Biochemist: What is the target, and where does the binder sit?

Structural biologist: It is a class I SAM-dependent methyltransferase from Gammaproteobacteria. A 94-residue helical minibinder lies against a mostly helical, largely hydrophobic patch of it. All structures and binding effects here are computed, not measured.

Biochemist: The target sequence is: MVGTEIDIDQMNEKTPYSGSENLEIMKEAVNYNRFLRYLVAKHATNRSKILDFGAGIGTFSDSVPIPIDRISCVEPDQVARTTLAERGYTVFESAGQLTRSTYSYVFSLNVLEHIEDHEAVVAQLYEAIEPGGRIYLYLPAFNHIRTSMDDLVGHHRRYTRSQLIVLVSQAGFTHEDSGYTDFLGYFATWMIKLMEKLQRQPTGVVNKRLLIAYDRFAFPVSQVLSLIFKRVVGKNVYIVARK

The starting binder is: DKDKDKDKDGKDIKKLTYNFLLSVKKLFEGDENKDPEEQKEKLKENAFKLAKLNGLDEKQVDKQVDKIVESKDKDKDERKDFIDFLEIILAALK

This is the structural model for those sequences.
């Protein structure tokens, strides 16, 4: 999945690290990507029609255990849409193009924080979901751990659990489950913010060695702590809600 | 009496989190003189004590601890980077 927490919108011949380089480095986050695939698939069982909102090239739609012709994708990037169409997905540019009451399950990973009018988009997704259908959102948590990377990749906001509950409830959803994930990631991001304040770290560059070390060793430990501190803090927040 | 219970729960959570993370650090540092199964069982014990305060299923914690143990034998330099990170967290939890 193309992460919204990395610089993916720039290629620059004067910078050794570009948005596409950061995307390639994120592929090395094997445990994180496996966790996201698990989350997507967890709610996808026995669903008639599924939407991946902000699909990128379909990395996480691959985890959905239904025929590809029952999976739709929304993706504003034309190159990514061409890739999705070639793979057999039904593809749209925006949520405004979706037919009412069509999807039994909608999932969206690291997308909504890039959208200025996120309330309008959530309302459009609500209309596209059939009665009894579900939405799953996975997003960056807590504005107070915002770093320069958030600015660089165009994040309008980070979310609390309470803010997500209000957001989906105002659109008409009934909240079913929510919580924070990546407990240690909260503290690691806070440390990055502190280091940026002290002017010790270059902005917008993903350190490959630290990413891999975190994913390999810290993420499994963080998963134990996230089970325990689900309602307290984490680097990310999720919500499951029903129409 | 309720305020005292909340303060004790807060201290218990902090201490148990410290003990859990310390046992992760010790597992990853290794000790040629210690039984690897004993280190694994200590990690499970600390993880379960911490989870018990939150009413979590012991079986869920066991699965996640197994994933931590599986990571132990990965890249030595990257493991050292994680140990250094844990030292910072442990110092903050004192």

Is the binder's L21→F variant predicted to bind the target more strongly?

Structural biologist: No, it appears to bind more weakly in the model. In helix 1, L21 only grazes target V221 and L225, whereas phenylalanine rests against L184 and L225. Elsewhere, binder E78 gains target R209 but loses its salt bridge to R216, and binder K74 leaves R216 and F217. Those losses may outweigh the new packing.

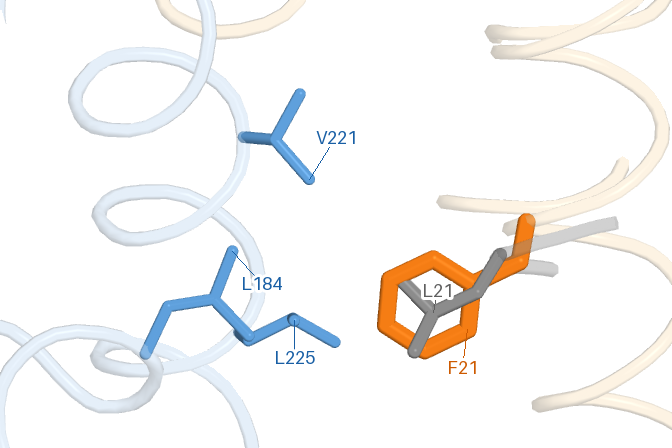
L21→F near target L184, V221 and L225, with the old side chain gray, the new one orange and target residues blue. These views use one predicted model apiece and draw its polar contacts as dashes; the text counts only contacts that most of the models share.

Biochemist: Does K67→L give the target a stronger predicted partner than the starting design?

Structural biologist: No, a weaker one. Leucine in helix 3 settles against target P220, which lysine only brushes. However, binder F85 loses target M191 and binder I89 loses F187, so the local gain seems to come at helix 4's expense.

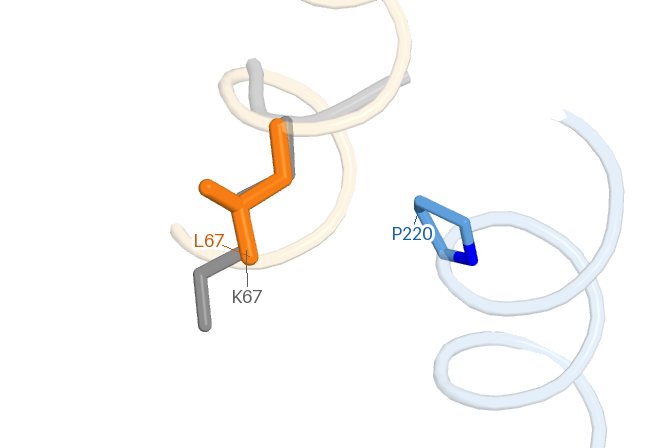
K67→L beside target P220.

Biochemist: Is Q64→L expected to be a gain-of-affinity substitution?

Structural biologist: No, it sharply reduces predicted affinity. This helix 3 glutamine lies against target V224, and leucine keeps that contact while adding Q223. The contacts don't explain the drop.

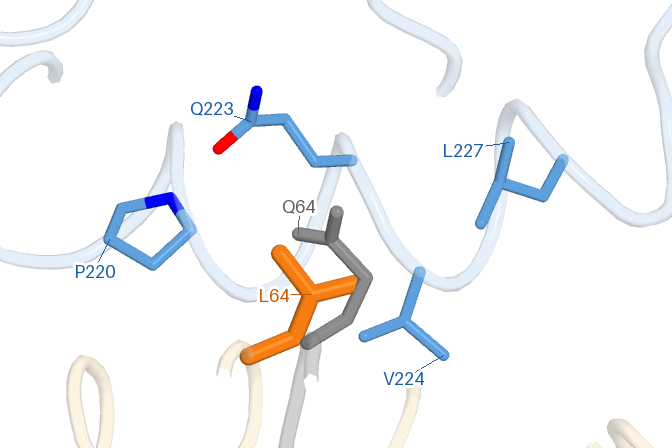
Q64→L with target P220, Q223, V224 and L227.

Biochemist: Which direction does the computed affinity move with L56→V?

Structural biologist: Upward, and this variant becomes the current lead. The residue sits in the loop between helices 2 and 3, touching target L227 and I228 both before and after. The shorter valine may fit this hydrophobic spot more comfortably, though the unchanged partners leave the reason open.

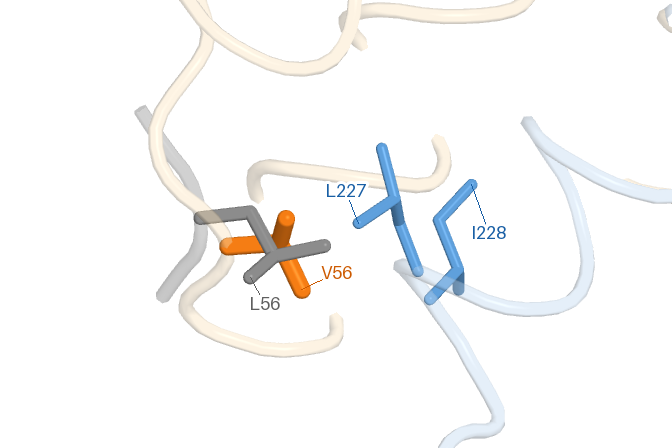
L56→V beside target L227 and I228.

Biochemist: Would F82→M count as affinity-maturing in the model?

Structural biologist: No, it erodes predicted affinity severely. From helix 4, F82 nestles against target F217, A218 and V221. Methionine reaches A213 and Y214 but gives up V221. A flexible chain probably cannot replace the broad, rigid ring, even with more neighbours.

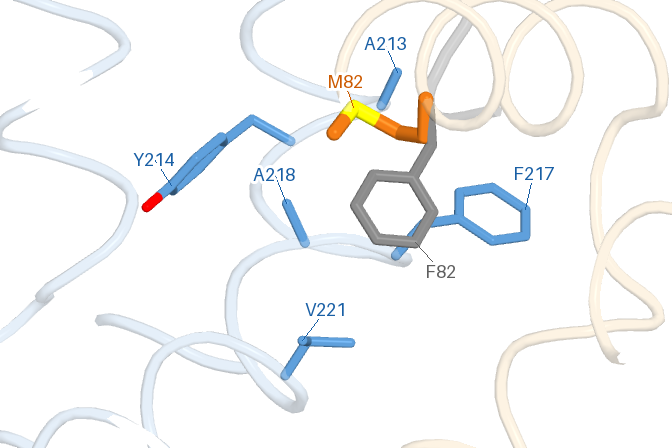
F82→M among target A213, Y214, F217, A218 and V221.

Biochemist: Do Q64→L and S71→D together improve the predicted affinity?

Structural biologist: No, it is about steady, so neither is kept. In helix 3, L64 adds target L227 to the Q223 and V224 contacts that glutamine makes in the current lead. S71 rests on target F217, while aspartate only skims N31, R216 and F217, and binder K74 loses F217 too. Gains and losses may cancel, but the pair doesn't separate them.

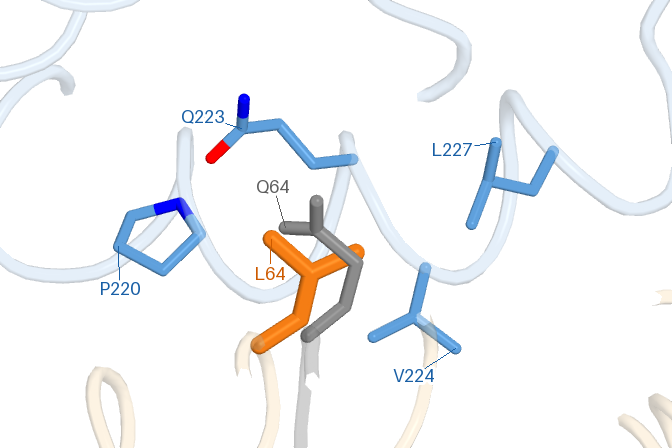
Q64→L near target P220, Q223, V224 and L227.

Biochemist: Is the F82→R variant predicted to bind more strongly?

Structural biologist: No, it is predicted to bind far more weakly. The binder cannot be placed reliably, so arginine's contacts are unknown. Putting a charge where the ring meets target F217, A218 and V221 is probably costly.

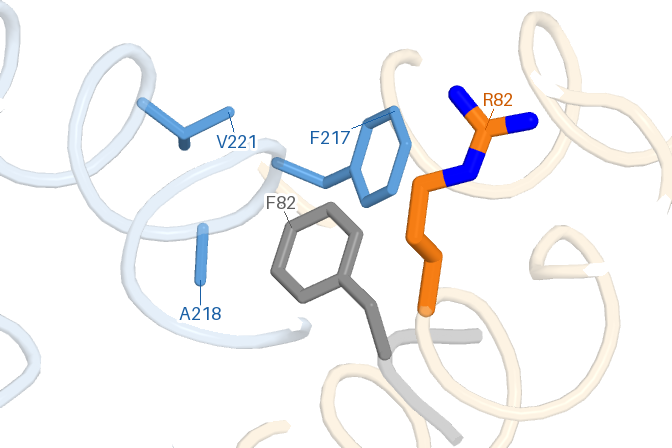
F82→R with target F217, A218 and V221.

Biochemist: Does F82→L make a stronger modelled partner than the current lead?

Structural biologist: No, a much weaker one, again without a trustworthy binding arrangement. Taken with methionine and arginine, leucine suggests that hydrophobicity alone is insufficient: target F217, A218 and V221 seem to need phenylalanine's size and flat shape.

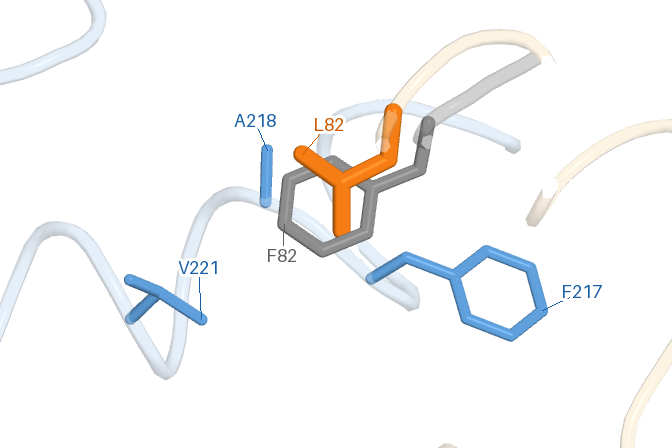
F82→L with target F217, A218 and V221.

Biochemist: Is A51→I a predicted gain-of-affinity substitution?

Structural biologist: No, computed affinity falls a long way. In helix 2, alanine scarcely reaches target I228, while isoleucine presses against it. Binder K67 gains target P220, but binder I88 loses M191. The bulkier, branched side chain may shift how the helices sit.

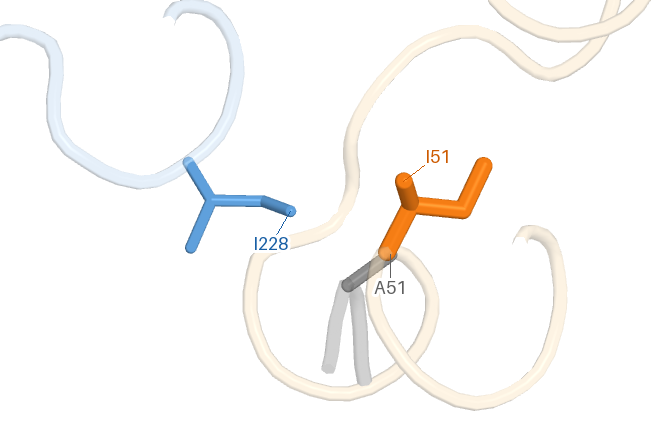
A51→I beside target I228.

Biochemist: Which way does predicted affinity move with F20→Y plus F85→I?

Structural biologist: Steeply downward. In helix 1, tyrosine keeps F20's contacts with target V221, V224 and L225 and adds a hydrogen bond to the V221 backbone. In helix 4, F85 covers target L184, A188 and M191, whereas isoleucine makes no lasting contact. That loss is a plausible cause, but burying a hydroxyl could also cost something, and neither substitution is tested alone.

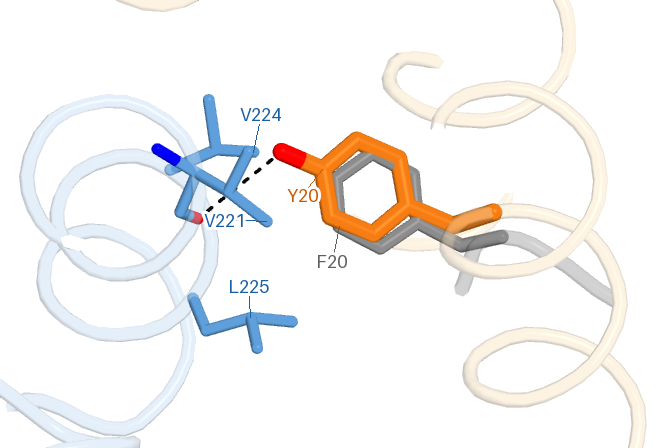
F20→Y against target V221, V224 and L225.

Biochemist: Would F20→K with D75→P be expected to mature affinity?

Structural biologist: No, the pair greatly erodes predicted affinity, and no dependable pose emerges. Lysine would bring a charge to target V221, V224 and L225. D75, in a binder loop, only brushes target R216 and F217, but proline could distort that loop. Either or both may be responsible.

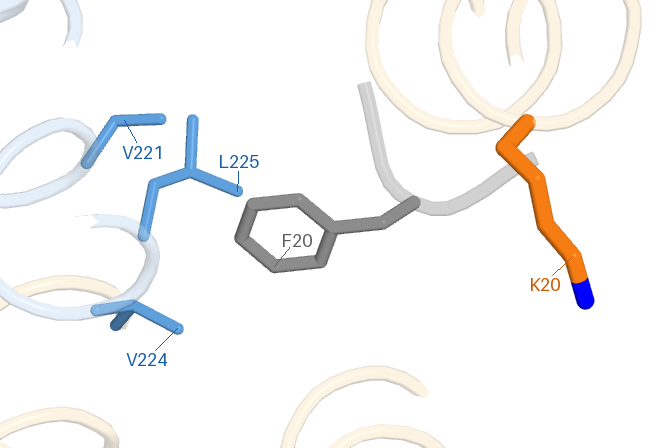
F20→K near target V221, V224 and L225, with the variant laid onto the earlier design's pose.

Biochemist: Does T17→M improve the computed affinity?

Structural biologist: No, it holds roughly steady. In helix 1, threonine hardly meets target F229, while methionine lies against F183 and F229. Binder A51, N54 and I68 also gain target I228, F229 and V224, respectively. The added contacts bring no clear benefit, for no evident reason, and the current lead stands.

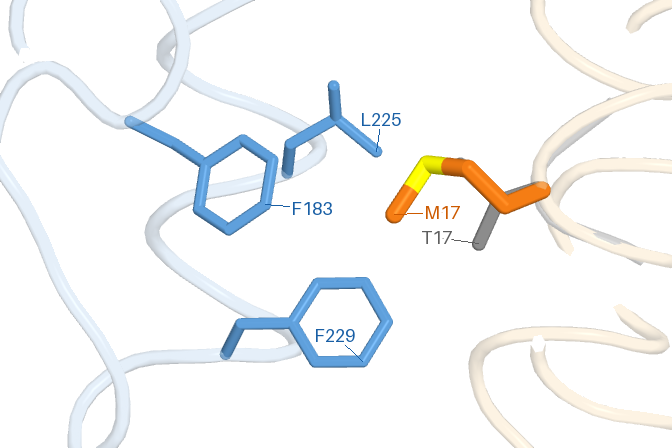
T17→M with target F183, L225 and F229.

Biochemist: Is the variant with E78→L and R79→Q predicted to bind more strongly?

Structural biologist: Yes, it appears to bind more strongly in the model, and both substitutions join V56 in the current lead. In helix 4, L78 keeps glutamate's contacts with target I212, A213 and F217 and adds R209. The salt bridge to target R216 goes, as does binder K74's contact with that arginine. Q79 touches target F217 just as R79 does. Leucine may suit this largely nonpolar surface better, but the credit belongs to the pair.

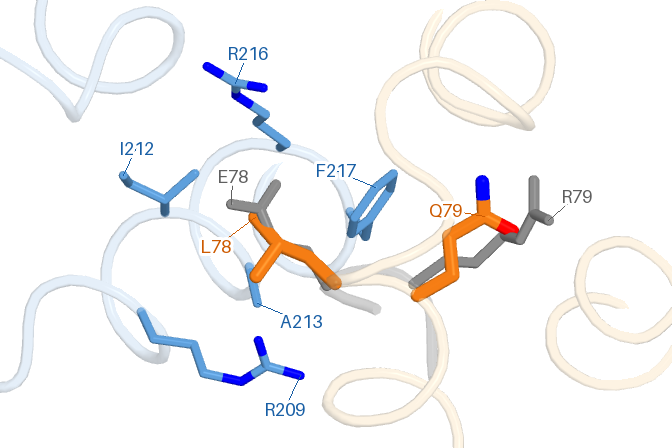
E78→L and R79→Q with target R209, I212, A213, R216 and F217.

Biochemist: Do V69→I and S71→Q give the target a stronger predicted partner?

Structural biologist: No, a roughly equivalent one, so they aren't carried forward. Both are in helix 3, where neither valine nor isoleucine at 69 holds a target contact. S71 only grazes target R216 and F217 in the current lead, and glutamine leans on F217, apparently to little effect.

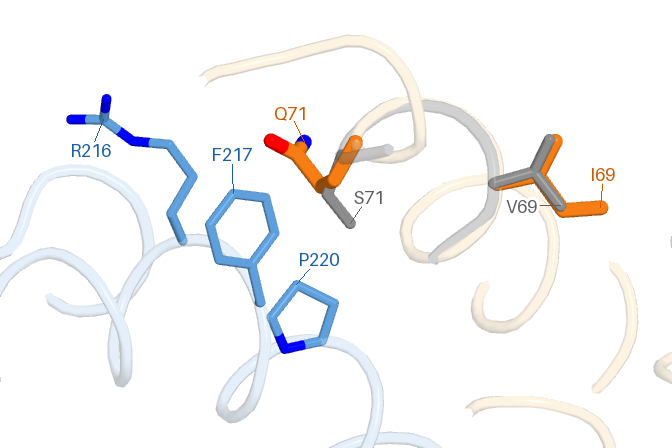
S71→Q and V69→I with target R216, F217 and P220.

Biochemist: Is D62→E with Q64→L a gain-of-affinity combination in the model?

Structural biologist: No, predicted affinity is essentially unchanged, and the current lead stays. Neither acid at binder position 62, in helix 3, engages the target steadily. L64 adds target Q223 to V224 and L227, and binder S71 regains F217. So Q64→L is harmful alone in the starting design but tolerated in two pairings that carry V56. Its effect may depend on that background or on the accompanying substitutions.

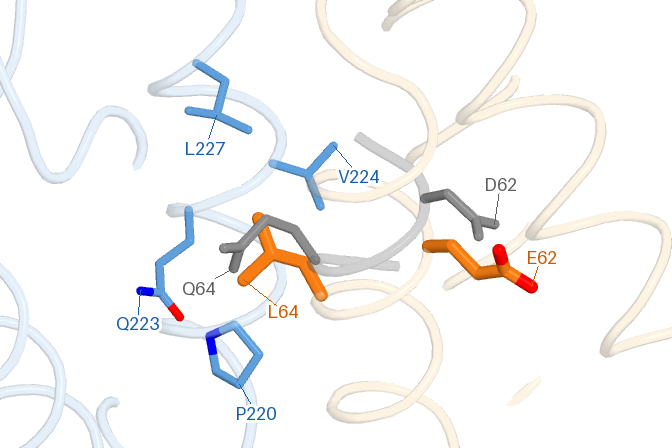
Q64→L and D62→E with target P220, Q223, V224 and L227.

Biochemist: Which direction does modelled affinity take with L21→K?

Structural biologist: Far downward, with no reliable placement of the binder. Although L21 in helix 1 only skims target V221 and L225, a charge beside that hydrophobic surface could disturb the interface or the binder's own fold. Since phenylalanine also fares worse, both size and polarity may matter here.

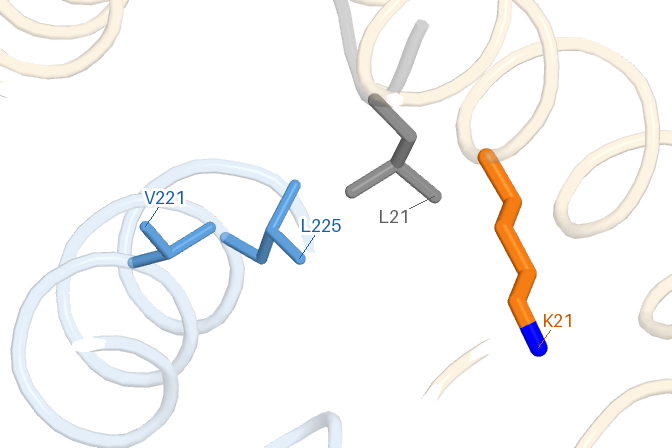
L21→K near target V221 and L225.

Biochemist: Which design comes out best overall?

Structural biologist: The one carrying L56→V, E78→L and R79→Q. It is predicted to bind far better than the start, with a confidently modelled interface.

Its sequence is: DKDKDKDKDGKDIKKLTYNFLLSVKKLFEGDENKDPEEQKEKLKENAFKLAKLNGVDEKQVDKQVDKIVESKDKDKDLQKDFIDFLEIILAALK

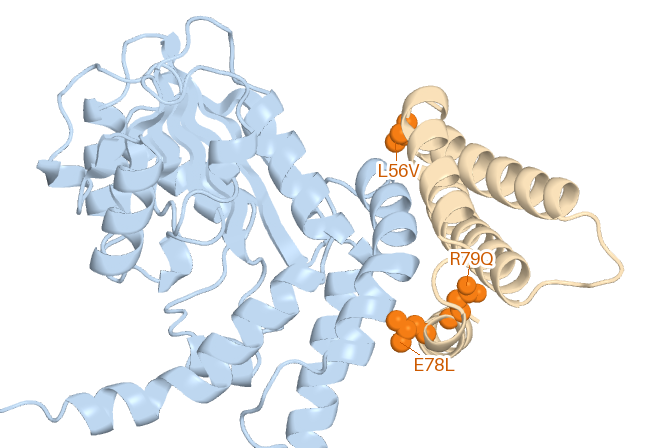
The whole final complex, with the target pale blue, the binder pale orange and the side chains that differ from the start as orange spheres.

Biochemist: What does this target want from a binder?

Structural biologist: The predictions favor a hydrophobic face built around binder F82 on target F217, A218 and V221, binder F20 on V221, V224 and L225, and binder F85 on L184, A188, M191 and Y214. The case for phenylalanine is firmest at 82, since 20 and 85 change only in pairs.

Around that core, they favor compact side chains near target I228, namely binder A51 and V56, along with leucine at binder position 21. In helix 4 they favor L78 with Q79 beside target F217, while binder D81 keeps its salt bridge to target R209.

They disfavor replacing the core rings, putting charge against the hydrophobic patch, and adding bulk at binder positions 21 or 51. Leucine at 64 or 67 brings no predicted gain and can do harm, so extra contacts alone are a poor guide: how the whole face fits seems to matter more.